# A nanobody against a Fusarium CFEM domain protein

The starting design was a 116-residue nanobody (VHH), modelled against the extracellular membrane protein CFEM domain-containing protein of the Fusarium oxysporum species complex. All structures and changes in binding described here were computed, and none was confirmed by measurement.

Target sequence: MQFLSLLVLLAPVASSCGDNTYRCKNPDKSTAEEQAVTTKICSSLGNGYCYCNHRAEWFCDTFGEDINKFKRSCEDQGENWYWVDC

Starting nanobody: EVQLVESGGGQVETGGSLRLSCQASGSISSIIFMAWFRQRPGKEREFVATIDADTGVTTYGSSVKGRFTISRDNAKSTVYLQMNSLKPEDTAVYYCYALDTTGESWGQGTQVTVSS

Modelled complex:
């Protein structure tokens, strides 16, 4: 997929994550705990990973039905769990 | 607790191919996925490819998709990066990476130089 639809005169940091890439987050948990939840859900869906440069964190690359499944699975982890995109 | 050793770097002409290897040792059963990063001269380290340790599902950075292939040999605990159709802008130090349940591990890097 080419992302040349935007006219870019600045040289931003190149992102390796495309659309529909998500990570589970919880402000009460460590980054390592968030990563463990994100990777568990991502692997269970059979999806792959991408590195979000501007967040310096790994994200789950989701498609189709897995988009909403990932998001719901983050929220279902309990209180204060949510998701962010890259 | 996971050790990563890269090999296979070197010099090659534009349009050529190289295969990098990364052998993992230590607590390798806890690895969730492995990846390759690279750092081009004067640039930040960038993601190249990943492979999931259980499913084998792969992802690629947009600049290498269609030219590079990540694969693994579970019996040897080794991950490969097949680099085809190399360009001068692929010149970089390539790093192997692993994420496990306790954190991340990096190799020491291997230089790839693509001459015009």
């Amino acid at each position: 997929m080419q992302f040349l639809s935007l006219l870019v005169l600045l040289a931003p940091v190149a992102s390796s994550c495309g659309d529909n890439t998500y990570r589970c987050k919880n402000p009460d948990k460590s980054t390592a705990e968030e990563q463990a939840v994100t990777t568990k859900i991502c692997s269970s869906l059979g999806n792959g990973y991408c590195y979000c440069n501007h967040r310096a964190e790994w994200f789950c690359d989701t498609f189709g039905e897995d988009i909403n499944k990932f998001k719901r699975s983050c929220e279902d982890q309990g209180e204060n769990w949510y998701w962010v995109d890259c | 607790e996971v050790q990563l050793v890269e090999s296979g770097g070197g010099q090659v002409e534009t349009g050529g191919s190289l295969r990098l290897s990364c052998q993992a040792s230590g607590s390798i059963s806890s690895i969730i996925f492995m990846a390759w990063f690279r750092q081009r001269p004067g640039k930040e380290r960038e993601f190249v490819a990943t492979i999931d340790a259980d499913t084998g599902v792969t992802t690629y950075g947009s600049s290498v998709k269609g030219r590079f292939t990540i694969s693994r040999d579970n019996a040897k605990s080794t991950v490969y990066l097949q680099m085809n159709s190399l360009k001068p802008e692929d010149t970089a130090v390539y790093y192997c990476y692993a994420l496990d349940t306790t954190g991340e591990s990096w190799g020491q890097g291997t230089q790839v130089t693509v001459s015009s």

Residues are numbered sequentially along each chain, not by an antibody convention. The nanobody lay across a group of aromatic strand residues on the target and reached a neighboring helical surface. Target W58 was surrounded by binder F33 and A35 from CDR1, T50 from CDR2, Y97 from CDR3, and framework F37 and F47, the last two also touching target Y51. Binder T50 and T59 hydrogen-bonded to the backbone of target Y49. On the helical side, binder I32 met target T39, binder L99 met target Q35, and binder D52 hydrogen-bonded to target S43.

Each mutant was made from, and compared with, the best design up to that point, called the baseline.

## The aromatic patch and its margins

The substitution F33→L changed a CDR1 ring that rested against target Y49 and W58. Bearing it, the binder was predicted to bind more strongly, and the mutant became the baseline. Leucine kept the same partners while the binder shifted its pose. A smaller, more flexible hydrophobic side chain probably fitted better beside the target's rings.

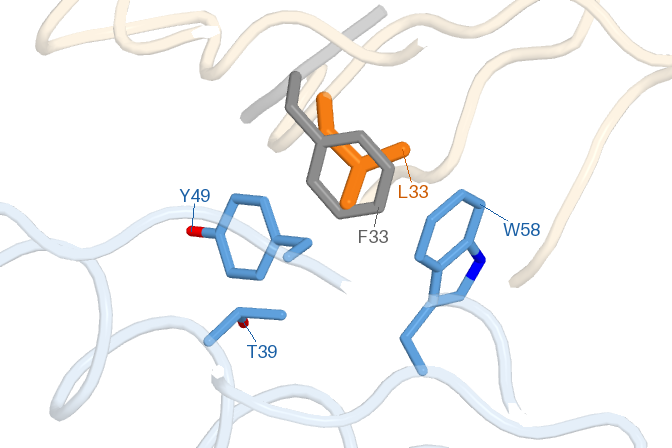
F33→L is shown with target T39, Y49 and W58, with the old side chain in gray, the new one in orange and target residues in blue. Each close-up shows one of several predicted models, with close polar atoms joined by dashes; some don't hold up in repeat predictions, and the text doesn't count them.

In CDR2, D52→Q replaced an aspartate that now hydrogen-bonded to target S43 and Y49 and also leaned on Y49. In our computational screen, it was predicted to weaken binding. Glutamine bonded to the Y49 backbone but not to S43. The pose moved, bringing binder I32 against target Y49 and costing binder T59 its contact with target G48 and its bond to the Y49 backbone. The longer, neutral amide apparently could not reproduce the aspartate's geometry.

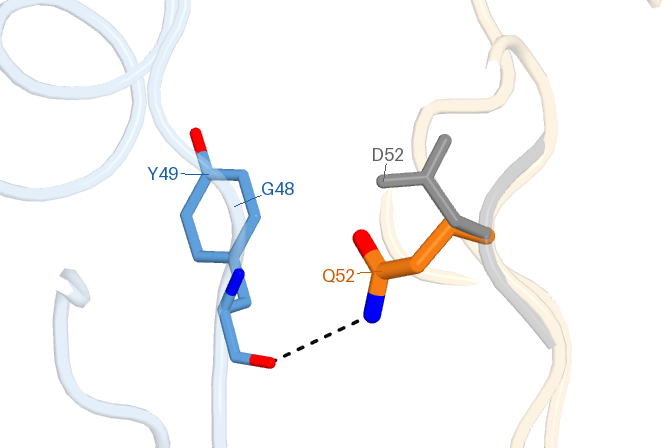
D52→Q is shown with target G48 and Y49, the old binder superposed on the new pose.

E104→Q removed the charge from a CDR3 residue that had no lasting contact with the target. Our calculations indicated that it was about neutral toward complex formation, and E104 was retained. Glutamine also stayed clear of the target, so charge here seemed to matter little.

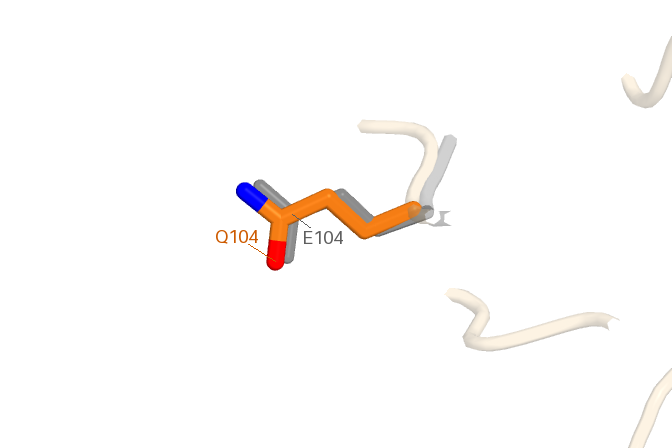
E104→Q is shown, with no target residue near enough to be drawn.

L33→W put the largest aromatic side chain where leucine lay against target Y49 and W58. This mutant was predicted to bind far less strongly than the baseline. It could not be placed on the target with confidence, so its contacts were unknown. The indole was plausibly too bulky for the space.

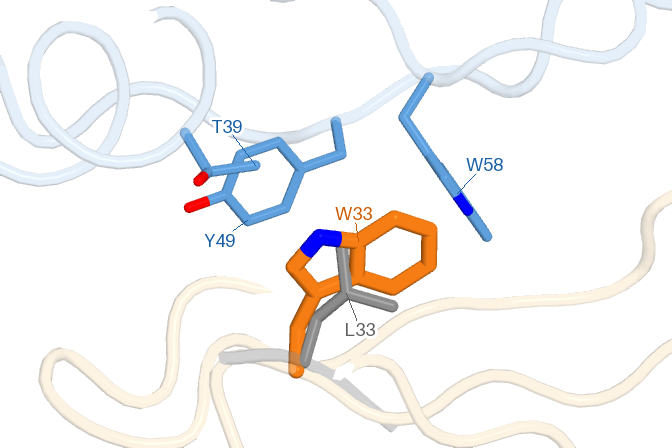
L33→W is shown with target T39, Y49 and W58, the mutant superposed on the baseline pose.

## The helical surface and the loops around it

I32→L rearranged the branching of a CDR1 side chain that touched target T39. With this substitution, the binder was expected to bind more strongly, and L32 was carried forward. Leucine reached target A36 as well as T39, while binder T59 exchanged its packing on target G48 for Y49. Moving the branch one carbon farther from the backbone probably let it cover more of the helix.

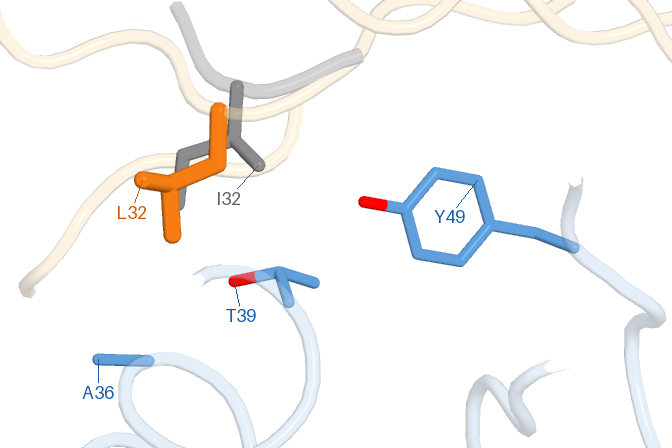
I32→L is shown with target A36, T39 and Y49.

G103→I added a side chain at a CDR3 glycine that only grazed target A32. The screen predicted much weaker binding. Isoleucine found no steady partner, and the pose shifted. Binder L99 gained target W58, but binder L32 lost target A36 and binder T59 no longer packed against target Y49. The loop may have needed glycine's small size or backbone freedom.

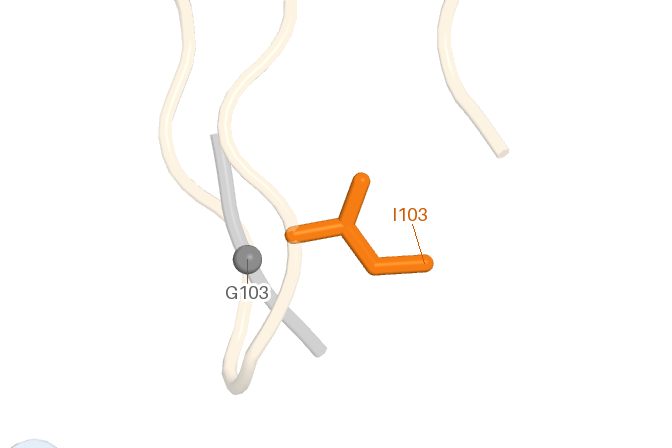
G103→I is shown with the old binder superposed on the new pose and no target residue in drawing range.

D52→L exchanged the aspartate bonded to target S43 and Y49 for a nonpolar residue of similar shape. The calculations strongly disfavored complex formation and yielded no reliable pose. Leucine cannot make side-chain hydrogen bonds, which suggested that shape alone was insufficient here.

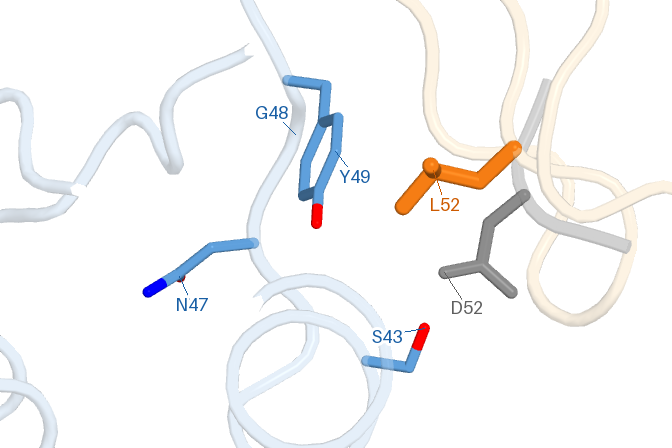
D52→L is shown with target S43, N47, G48 and Y49.

G103→Y placed an aromatic ring at the glycine that brushed target A32. The mutant was predicted to bind less strongly than the baseline. Tyrosine made no lasting contact, binder T59 regained target G48, and binder L32 again lost target A36. Either added side chain thus seemed to disturb the fit on the helix. Bulk was not the whole explanation, since the smaller, β-branched isoleucine had fared worse.

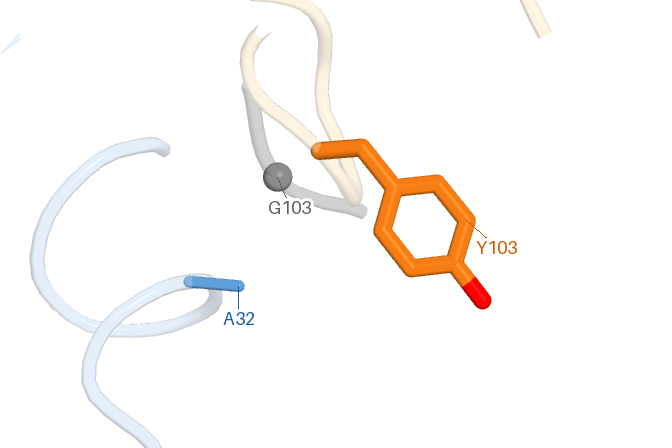
G103→Y is shown with target A32.

L99→H altered the CDR3 residue lying against target Q35. Carrying histidine, the binder was predicted to bind with about the same strength, and leucine stayed. H99 touched target Q35, T39 and W58 and hydrogen-bonded to T39. The added contacts brought no net gain, perhaps because they only repaid the cost of removing water from a polar ring.

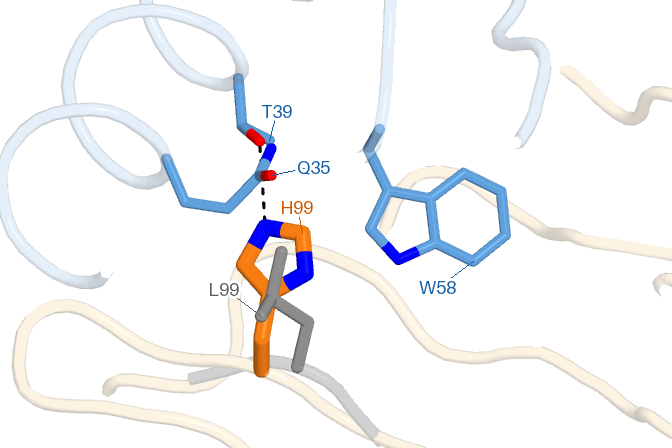
L99→H is shown with target Q35, T39 and W58.

Next along CDR3, D100→I replaced an acidic residue with no steady partner on the target. In the screen, it was predicted to strengthen binding, and it joined the baseline. Isoleucine made no steady contact either, but neighboring binder L99 now reached target W58. The effect was probably indirect, through loop shape or the loss of a charge, and the contacts did not settle which.

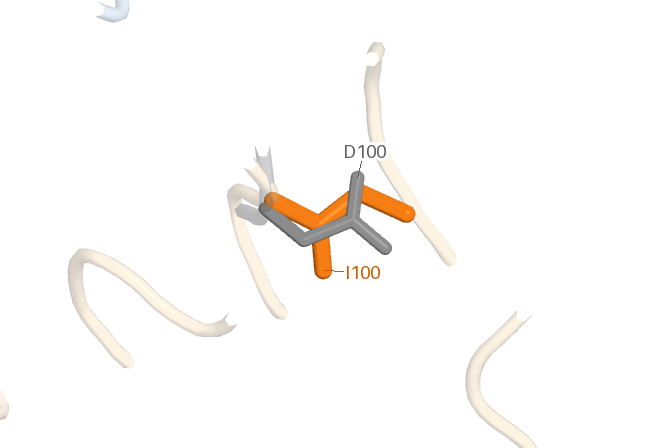
D100→I is shown, with no target residue close enough to appear.

## The residues surrounding target W58

L33→F restored the original ring in place of the leucine touching target Y49 and W58. Our calculations indicated that it disfavored complex formation. Phenylalanine kept those partners and added target T39, and binder T59 picked up target G48. However, binder L32, T55 and L99 lost their packing on target A36, S43 and W58, respectively. The ring appeared to make its own contacts at the expense of others.

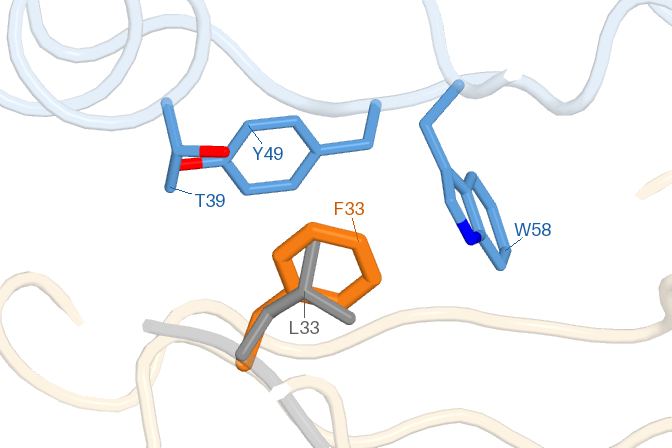
L33→F is shown with target T39, Y49 and W58.

T50→V/D54→S/G56→D changed three CDR2 positions together. Binder T50 by now only packed against target W58, D54 skimmed target S43, and G56 had no steady partner. The mutant was predicted to bind more strongly than the baseline, and all three substitutions were kept. V50 stayed on W58, S54 still only skimmed S43, and D56 remained free, while binder L33 gained target T39. A nonpolar valine might suit the indole better, but this mutant alone could not apportion the credit.

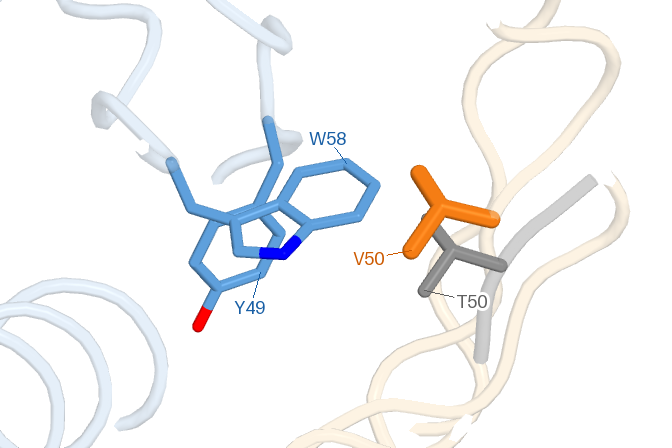
T50→V is shown with target Y49 and W58.

L32→V/A35→M/Y97→G altered binder L32, which touched target A36, binder A35, which touched target W58, and binder Y97, which both packed against and hydrogen-bonded to W58. Bearing these substitutions, the binder was predicted to bind far less strongly. V32 met target T39 instead of A36, M35 remained against W58, G97 made no lasting contact, and binder L33 lost target T39. Removing the tyrosine was a plausible cause, though either accompanying change could have contributed.

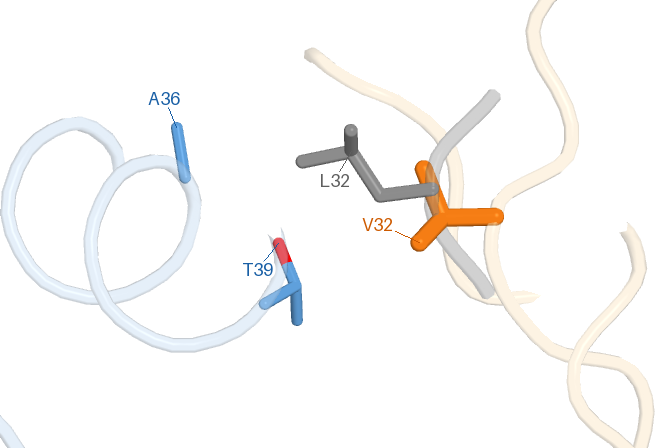
L32→V is shown with target A36 and T39.

Y97→V changed only the tyrosine that lay against target W58 and hydrogen-bonded to it. The screen predicted weaker binding. Valine had no steady target contact, although binder L32 regained target T39. Like glycine, it probably fell short of the indole, and it had no hydroxyl to offer.

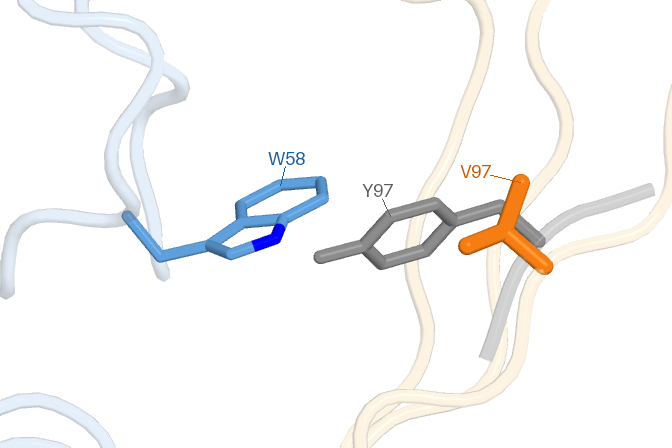
Y97→V is shown with target W58.

V50→T returned a hydroxyl to the CDR2 position resting on target W58, leaving binder S54 and D56 in place. The calculations indicated that it disfavored the complex. Threonine still touched W58, but binder L33 lost target T39. This reversal isolated a contribution from valine. Because the side chains are nearly the same shape, the likely advantage was a methyl group in place of a hydroxyl beside the indole.

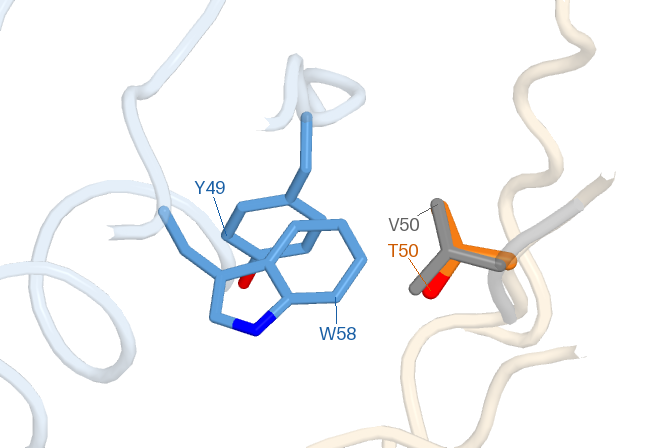
V50→T is shown with target Y49 and W58.

## The CDR1 and CDR2 contact surface

L32→Y enlarged the residue touching target A36. The mutant was predicted to bind less strongly than the baseline. Tyrosine contacted target A36 and T39, so lost contacts did not explain the result. A rigid ring may have suited this helical surface less well than leucine.

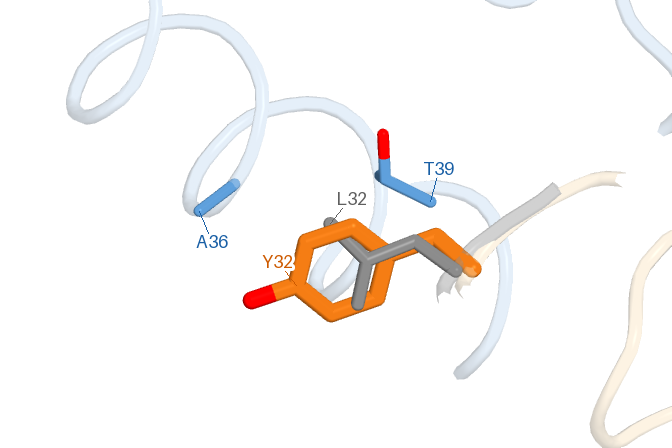
L32→Y is shown with target A36 and T39.

L33→S put a small polar residue where leucine spanned target T39, Y49 and W58. With serine there, the binder was expected to bind far less strongly, and no trustworthy pose emerged. Serine presumably left a hydrophobic space unfilled. Together with the aromatic mutants, it pointed to a need for a nonpolar side chain of intermediate size.

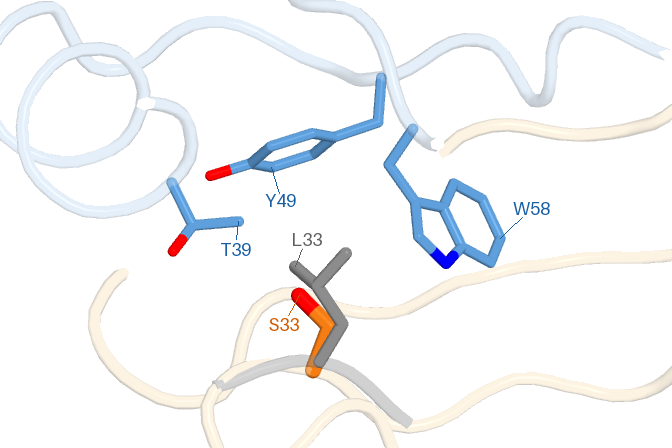
L33→S is shown with target T39, Y49 and W58, the mutant superposed on the baseline pose.

D52→L was tested again in the current baseline, where the aspartate still bonded to target S43 and Y49. The screen predicted much weaker binding. This time a shifted pose was obtained, in which leucine had no steady partner, binder L33 lost target T39 and binder T55 lost target S43. The aspartate's hydrogen bonds therefore seemed to help position the surrounding interface.

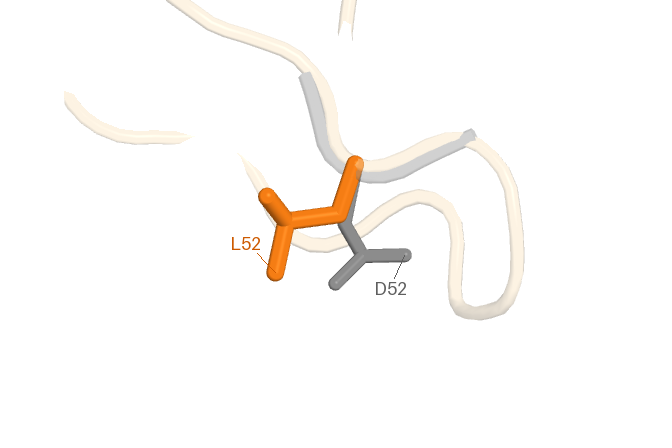
D52→L is shown with the old binder superposed on the new pose and no target residue near enough to be drawn.

A35→Y replaced the binder's small methyl side chain against target W58 with a ring. Our calculations indicated that it strongly disfavored complex formation, and they gave no dependable placement. There was probably too little room among the residues already surrounding W58. The poor showing of the mutant containing methionine here was consistent with crowding, although it did not isolate this position.

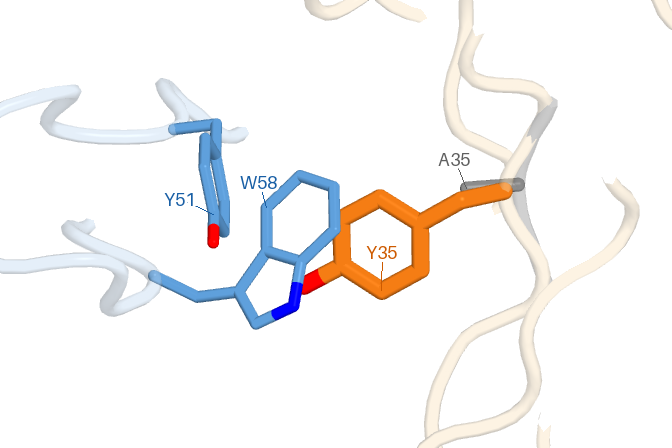
A35→Y is shown with target Y51 and W58, the mutant superposed on the baseline pose.

## The interface as a whole

The best design carried I32→L/F33→L/T50→V/D54→S/G56→D/D100→I. It was predicted to bind far more strongly than the starting nanobody, and its interface was modelled with confidence.

Final nanobody: EVQLVESGGGQVETGGSLRLSCQASGSISSILLMAWFRQRPGKEREFVAVIDASTDVTTYGSSVKGRFTISRDNAKSTVYLQMNSLKPEDTAVYYCYALITTGESWGQGTQVTVSS

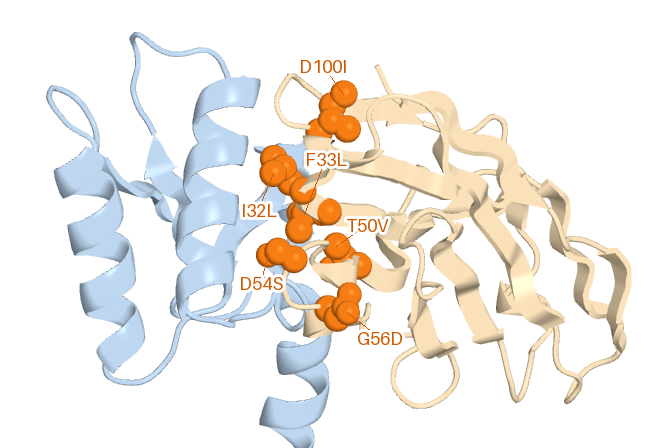
The whole final complex is shown with the target in pale blue, the binder in pale orange and the side chains that differ from the start as orange spheres.

The predictions favored a close, largely nonpolar fit around target W58. On the binder, this meant leucine at 33, valine at 50, a small residue such as alanine at 35, and tyrosine at 97 for both packing and hydrogen bonding. Framework F37 and F47 covered target Y51 and W58, and binder T59 bonded to the target Y49 backbone, but none of these was varied.

Toward the helix, the predictions favored binder L32 against target A36 and the short, polar D52 bonded to target S43 and Y49. Binder position 99 accepted leucine or histidine, and 104 glutamate or glutamine. Isoleucine was preferred to aspartate at 100 without steadily touching the target, while the separate value of binder S54 and D56 remained unknown.

The changes to avoid, by these calculations, were aromatic rings at binder positions 32, 33 and 35, hydroxyl-bearing residues in place of L33 or V50, longer or nonpolar replacements for D52, loss of Y97, and bulky side chains at G103. Side chains of the right size and polarity served the modelled complex better than those that simply touched more of the target.